# Mutating a minibinder against a DUF427 protein

The target was a DUF427 domain-containing protein from Pseudomonadota, possibly a single domain of it: MSKSPGHQQWPEHKVQEQHLDQRVQVEINDEVVTESNDVIKVDEDHCPSRYYFPRSDVRMDKLEQSPATTKCPFKGAAHYYHLNLGDKKFEDAVWTYEEPYEEHRELKDRLAFYDDKFPDIHIELGYQE

The starting binder had 72 residues: SEEEEFEELLEGFYELLKENFNEEAAKDEGEGLKFKDPEEIYEYAKEEFKDLPIEEAKEKLLKLLIKFTNPG

Computed backbone of the complex, before any changes:
Amino acid sequence: MSKSPGHQQWPEHKVQEQHLDQRVQVEINDEVVTESNDVIKVDEDHCPSRYYFPRSDVRMDKLEQSPATTKCPFKGAAHYYHLNLGDKKFEDAVWTYEEPYEEHRELKDRLAFYDDKFPDIHIELGYQE
Amino acid sequence: SEEEEFEELLEGFYELLKENFNEEAAKDEGEGLKFKDPEEIYEYAKEEFKDLPIEEAKEKLLKLLIKFTNPG
Repeated sequence: MSKSPGHQQWPEHKVQEQHLDQRVQVEINDEVVTESNDVIKVDEDHCPSRYYFPRSDVRMDKLEQSPATTKCPFKGAAHYYHLNLGDKKFEDAVWTYEEPYEEHRELKDRLAFYDDKFPDIHIELGYQE
Repeated sequence: SEEEEFEELLEGFYELLKENFNEEAAKDEGEGLKFKDPEEIYEYAKEEFKDLPIEEAKEKLLKLLIKFTNPG
């Protein structure tokens, strides 16, 4: 597992990972696609907040593997999924890091949703009881 | 000097950008500025940020790098 070249050059760049105590729900057009109490919230400089879900809590039957990839100099290579709900398709709306850099190993294989790009995707935080 | 520090910063930025550049993100509409490739981004940053205080230039370079490489 390699160290991040991005963090080596920008050691001041903050990527804060927080295991949430709250239940988090992803809703798309009034349909719940994910609900989990094992979510990592990522607060990264110059990025919107992201919520990383374990695959076991995600409706994987709604995800279609995409050939799209990106490469983050801080977190590593991201692989994408299309999200299919009925007759609607949200292209490249979900991503995962399969081999994140060492600093971000806890994000491995978790799924994040592009709620800023796709306004129909709503991420809602519940109260901790 | 700050000039030498900026040149070193810009060189490191360019190397990371070239290694991680996402061609599909460069085609995305609604971004305001459109760049064909990492070289265009480098030339833009070199000219636009050269006279900034070093800490401000660093932040702007980081924002550009994230924009073209990082979904979050």

The site consisted largely of target loops, bearing Trp10, Glu12, His13, His46, Pro73 and Phe74, with Pro5 and Gln9 on an adjoining helix. The binder's first and fourth helices lay against this surface, while its tail reached target strand residues including Arg50 and Trp95.

All structures and outcomes here were computed, with no measured affinities behind them. Each round mutated the best design so far, called the parent.

## 1. Position 16

Phenylalanine in place of Leu16 left the binder weaker in prediction. On the first helix, leucine had nestled against target Pro5, Gln9 and Trp10. The ring also reached target Gly6 and Pro73, but binder Asn20 and Thr69 lost that proline, suggesting that the extra bulk displaced neighbours.

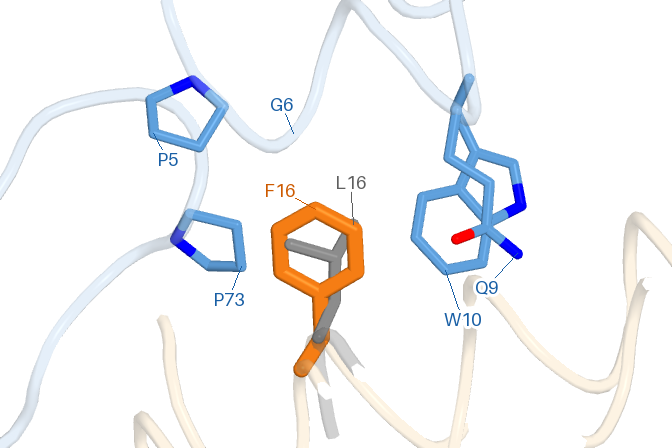
Phenylalanine (orange) in place of Leu16 (gray), with target Pro5, Gln9, Trp10 and Pro73 (blue). Only one of the repeated predictions is pictured each time, with dashes for its possible hydrogen bonds; a bond that most other predictions lack is treated as absent in the text.

## 2. Positions 16 and 65

Phenylalanine in place of Leu16, with glutamine in place of Leu65, appeared to compromise predicted binding severely. The ring shifted to target Cys72 and Pro73, while glutamine, on the fourth helix, only grazed target Trp10 and Pro73. Compared with round 1, losing leucine's nonpolar cover probably added to the damage.

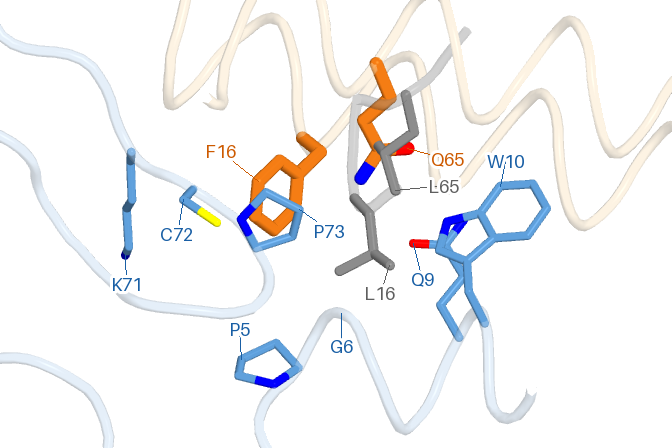
Phenylalanine and glutamine in place of Leu16 and Leu65, with target Trp10, Cys72 and Pro73.

## 3. Position 16

Bearing threonine in place of Leu16, the binder was predicted to bind less strongly. Threonine touched target Pro73 instead of Pro5, Gln9 and Trp10. With both smaller and larger replacements faring worse, leucine's shape seemed to matter.

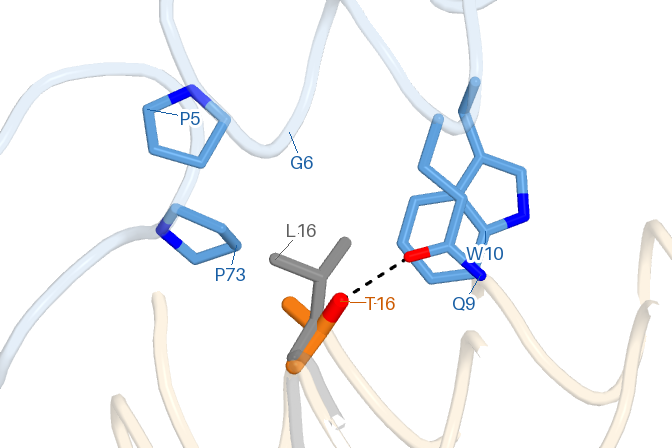
Threonine in place of Leu16, with target Pro5, Gln9, Trp10 and Pro73.

## 4. Positions 63 and 72

Arginine in place of Lys63, with glutamine in place of Gly72, was a predicted gain for binding. Arginine, on the fourth helix, added a hydrogen bond to target His46. The terminal residue's backbone traded its bond to target Tyr52 for bonds to Arg50 and Tyr114. Either mutation could have been responsible, and both were carried forward.

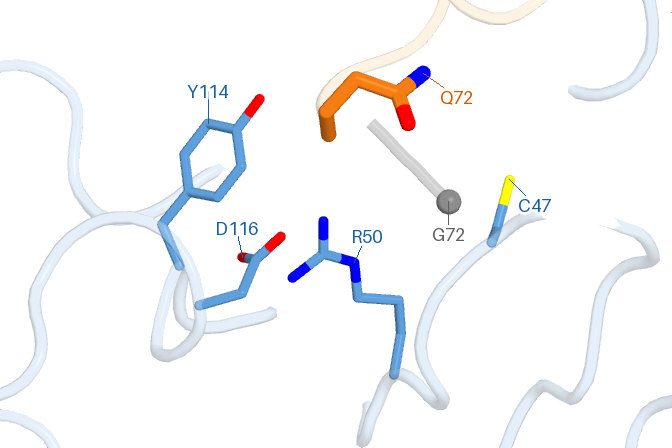
Glutamine in place of Gly72, with target Arg50 and Tyr114 and the old binder overlaid on the new pose.

## 5. Positions 16 and 22

For asparagine in place of Leu16 and tyrosine in place of Asn22, binding was expected to fall sharply. The binder could not be placed reliably, leaving its new contacts unknown. Losing leucine against target Trp10 was a plausible cause, but the loop mutation beside target Thr70 may have contributed.

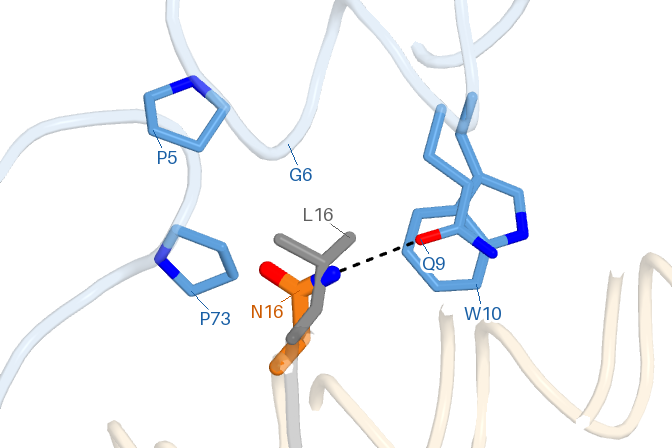
Asparagine in place of Leu16, with target Pro5, Gln9 and Trp10.

## 6. Positions 63 and 65

Glutamate in place of Arg63, with phenylalanine in place of Leu65, made a weaker binder as modelled. Glutamate touched target His46 without arginine's hydrogen bond. Phenylalanine still met target Trp10 and Pro73, but binder Thr69 lost that proline. The two effects could not be separated.

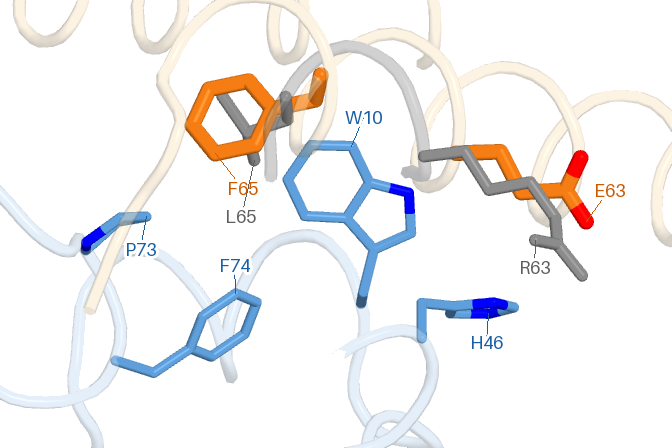
Glutamate and phenylalanine in place of Arg63 and Leu65, with target Trp10, His46 and Pro73.

## 7. Position 20

Tyrosine in place of Asn20 appeared to boost computed binding. This first-helix residue kept its contacts with target Lys71 and Pro73, added Pro5 and Cys72, and hydrogen-bonded to Tyr101. The ring probably suited the nonpolar prolines while carrying its hydroxyl beyond asparagine's reach. This design became the parent.

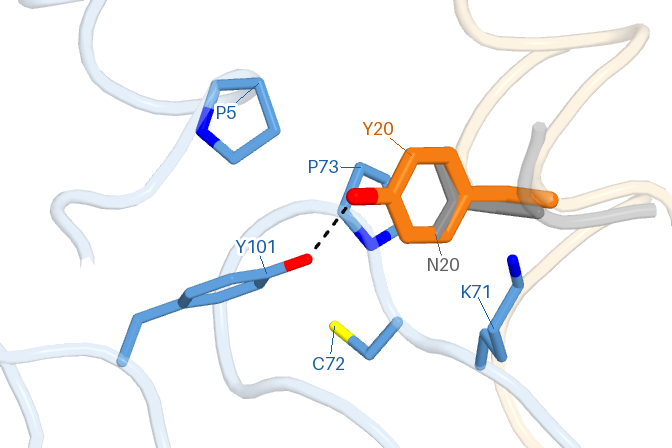
Tyrosine in place of Asn20, with target Pro5, Lys71, Cys72, Pro73 and Tyr101.

## 8. Positions 58 and 63

With arginine in place of Lys58 and isoleucine in place of Arg63, the binder was predicted to bind more strongly. On the fourth helix, Arg58 retained a backbone hydrogen bond with target Trp10, adding a bond to Gln9's backbone and a salt bridge to Glu12. Isoleucine maintained packing against target His46. Arginine's broad, charged tip may have helped by bridging partners, though neither mutation was tested alone. Both were kept.

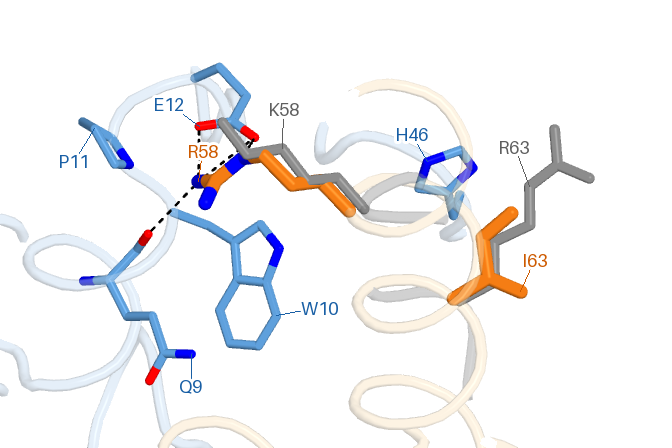
Arginine and isoleucine in place of Lys58 and Arg63, with target Gln9, Trp10, Glu12 and His46.

## 9. Positions 65 and 70

Phenylalanine in place of Leu65, with histidine in place of Asn70, was a loss for modelled binding. Phenylalanine lacked leucine's contact with target Phe74. In the tail, histidine left target Cys72 and merely brushed Tyr114, so both positions seemed to fit less snugly.

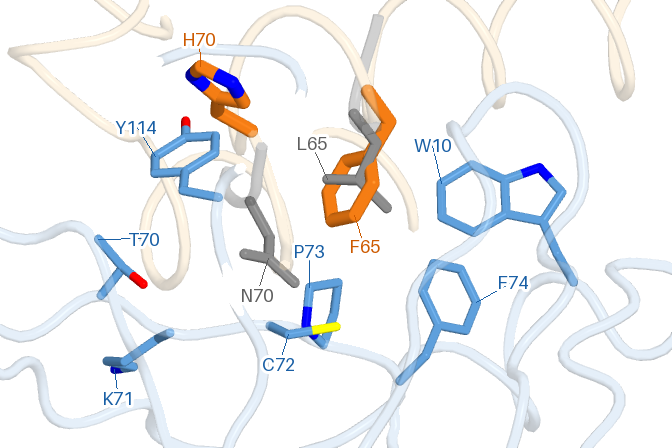
Phenylalanine and histidine in place of Leu65 and Asn70, with target Cys72, Phe74 and Tyr114.

## 10. Positions 29 and 70

For tyrosine in place of Glu29 and histidine in place of Asn70, binding was expected to fall. Binder loop position 29 made no lasting target contact in either form. Histidine stayed against target Cys72, reached Phe74 and hydrogen-bonded to Glu44, so the contacts did not explain the decline.

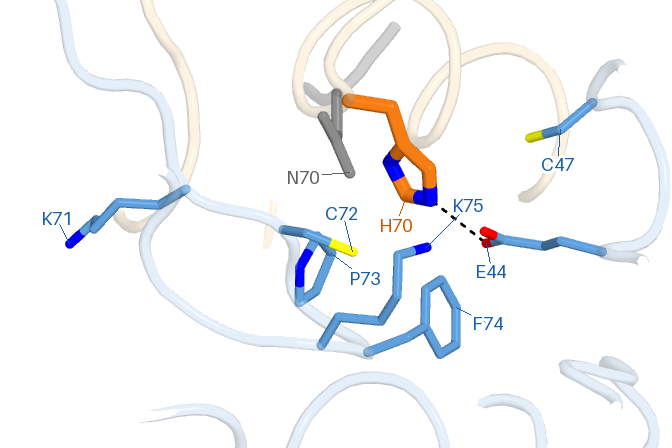
Histidine in place of Asn70, with target Glu44, Cys72 and Phe74.

## 11. Positions 13 and 59

Tyrosine in place of Phe13, with asparagine in place of Glu59, left predicted binding weaker. Either ring, projecting from the first helix, rested on target Trp10. On the fourth helix, the shorter, uncharged asparagine lost glutamate's hydrogen bond to target His46, one possible cost.

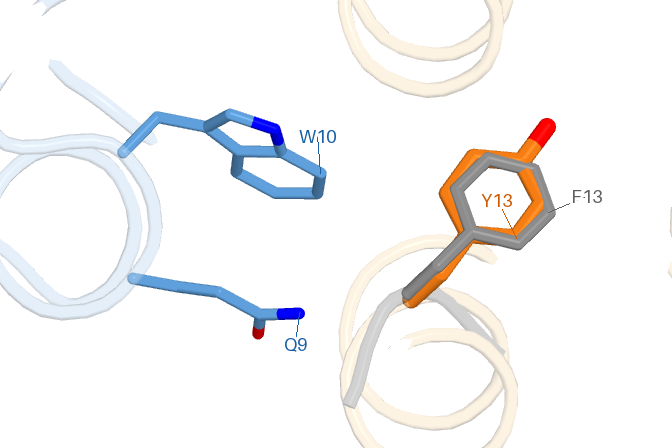
Tyrosine in place of Phe13, with target Gln9 and Trp10.

## 12. Positions 13 and 63

In the predictions, alanine in place of Phe13, with methionine in place of Ile63, appeared to compromise binding. Their respective contacts with target Trp10 and His46 persisted. Alanine presumably covered less of the tryptophan, although methionine's share was unknown.

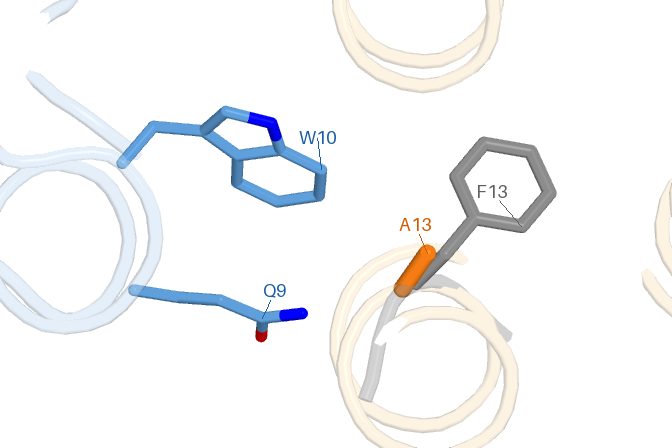
Alanine in place of Phe13, with target Gln9 and Trp10.

## 13. Positions 16 and 20

Bearing proline in place of Leu16 and tryptophan in place of Tyr20, the binder was predicted to bind far less strongly. Proline lost leucine's steady contacts and may have distorted the first helix. Tryptophan retained target Lys71 and Pro73 but gave up Pro5, Cys72 and the hydrogen bond to Tyr101.

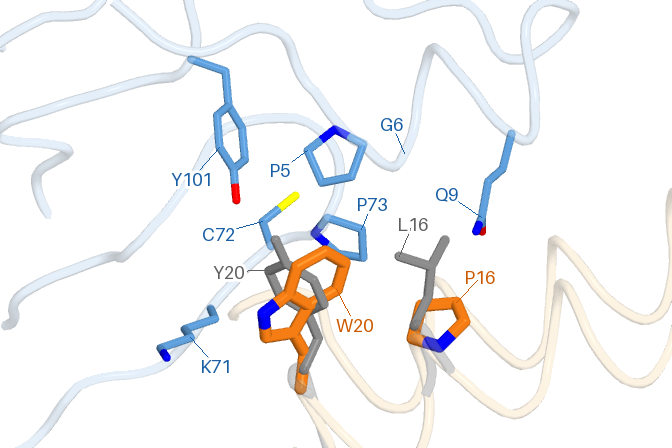
Proline and tryptophan in place of Leu16 and Tyr20, with target Pro5, Lys71, Pro73 and Tyr101.

## 14. Positions 13 and 70

Methionine in place of Phe13, with histidine in place of Asn70, was a computed loss for binding. Methionine still touched target Trp10, and histidine target Cys72. The unchanged partners offered no explanation.

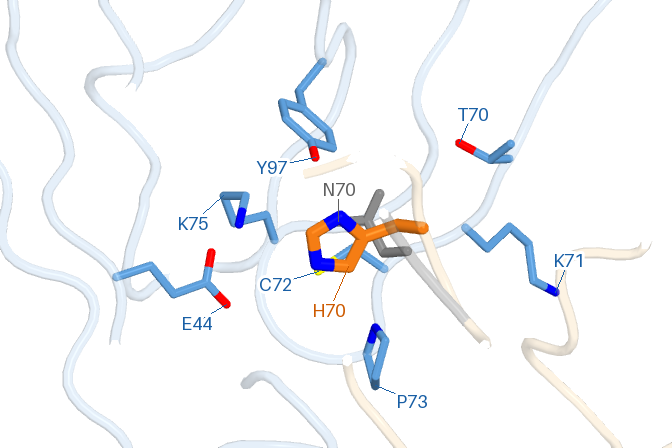
Histidine in place of Asn70, with target Glu44, Cys72 and Lys75.

## 15. Position 65

For phenylalanine in place of Leu65 alone, binding was expected to drop. The ring kept target Trp10 and Pro73 but lost Phe74. Binder Leu16, Tyr20 and Arg58 also lost interactions with target Trp10, Pro5 and Glu12, respectively. The larger side chain apparently unsettled the surrounding interface.

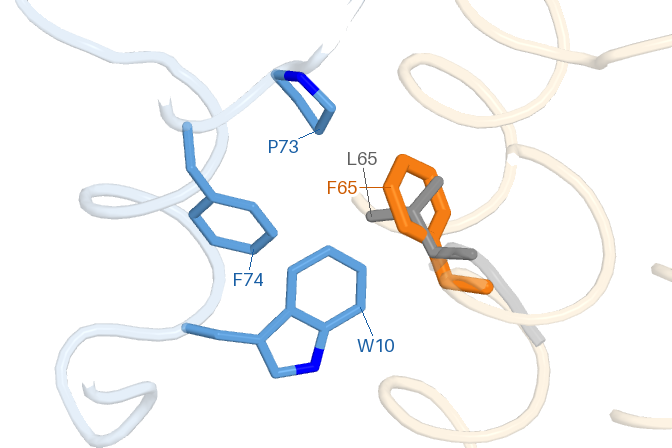
Phenylalanine in place of Leu65, with target Trp10, Pro73 and Phe74.

## 16. Position 13

Methionine in place of Phe13, by itself, left the modelled binder weaker. Contact with target Trp10 remained, so the cause was uncertain. A flat, nonpolar ring may simply have matched the tryptophan better than a flexible chain.

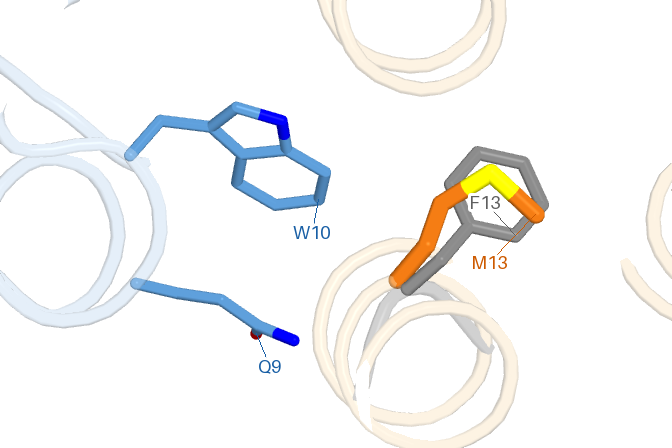
Methionine in place of Phe13, with target Gln9 and Trp10.

## 17. Position 72

Serine in place of Gln72 appeared to impair predicted binding. In this parent, glutamine lay against target Tyr80, Trp95 and Tyr114, hydrogen-bonding to Tyr80 and, through its backbone, to Lys75. Serine touched target Cys47 instead, probably being too short to span those aromatic residues.

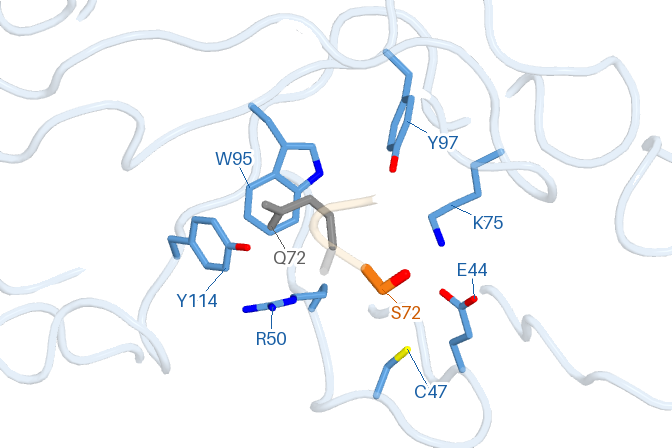
Serine in place of Gln72, with target Cys47, Lys75, Trp95 and Tyr114.

## 18. Position 62

Carrying arginine in place of Leu62, the binder bound with about the same predicted strength. This fourth-helix residue stayed against target Trp10 and His13 and lost Phe74, while gaining a hydrogen bond to His13 and a salt bridge to Asp45. Polar gains seemingly offset lost packing, and the parent was retained.

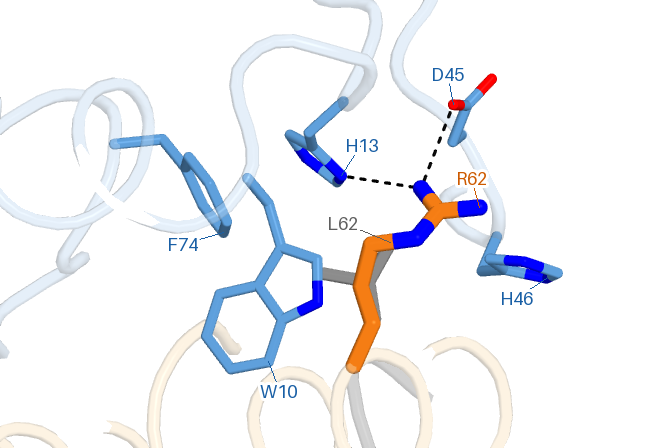
Arginine in place of Leu62, with target Trp10, His13, Asp45 and Phe74.

## 19. Positions 22 and 58

Glutamine in place of Asn22, with tryptophan in place of Arg58, was a large loss for predicted binding. Glutamine settled against target Thr70, which asparagine had only skimmed. Tryptophan lay against target Trp10 and Glu12 but lacked the salt bridge and the bond to Gln9's backbone. Those missing polar links were the likelier cause, though the mutations were not separated.

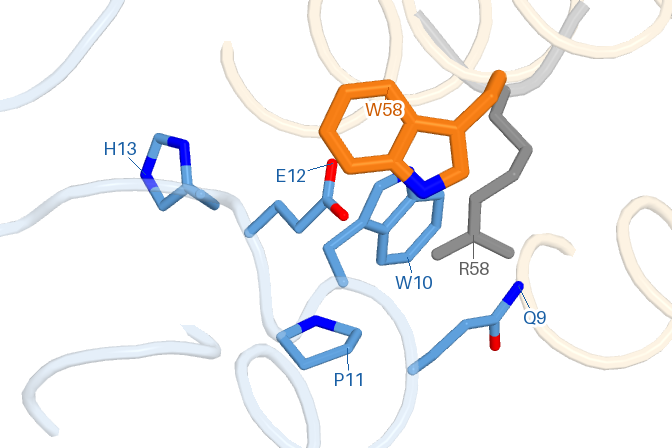
Tryptophan in place of Arg58, with target Gln9, Trp10 and Glu12.

## What this target wanted

The best design came from round 8 and was predicted to bind far better than the start, with a confidently modelled interface. It carried Tyr20, Arg58, Ile63 and Gln72: SEEEEFEELLEGFYELLKEYFNEEAAKDEGEGLKFKDPEEIYEYAKEEFKDLPIEEAREKLLILLIKFTNPQ

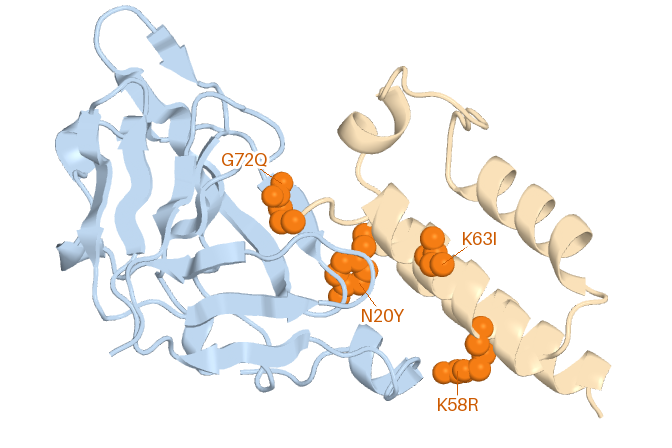
The final complex, with the target pale blue, the binder pale orange and side chains differing from the start as orange spheres.

The predictions favored a closely fitted nonpolar core around target Trp10 and Pro73, built from binder Phe13, Leu16 and Leu65. Binder position 62 accepted either leucine or arginine. Beside this core, they favored tyrosine at 20, covering the target's prolines and bonding to its Tyr101; this was the only gain traced to a single mutation.

They also favored arginine at 58 facing target Glu12, together with isoleucine at 63 against target His46, and a long polar glutamine at 72 among the target's aromatic residues. They argued against bulkier or polar replacements for binder Leu16 and Leu65, removing the ring of Phe13, and trimming Gln72 to serine. On the less certain evidence of paired mutations, they also discouraged proline at 16, histidine at 70 and giving up the positive charge at 58.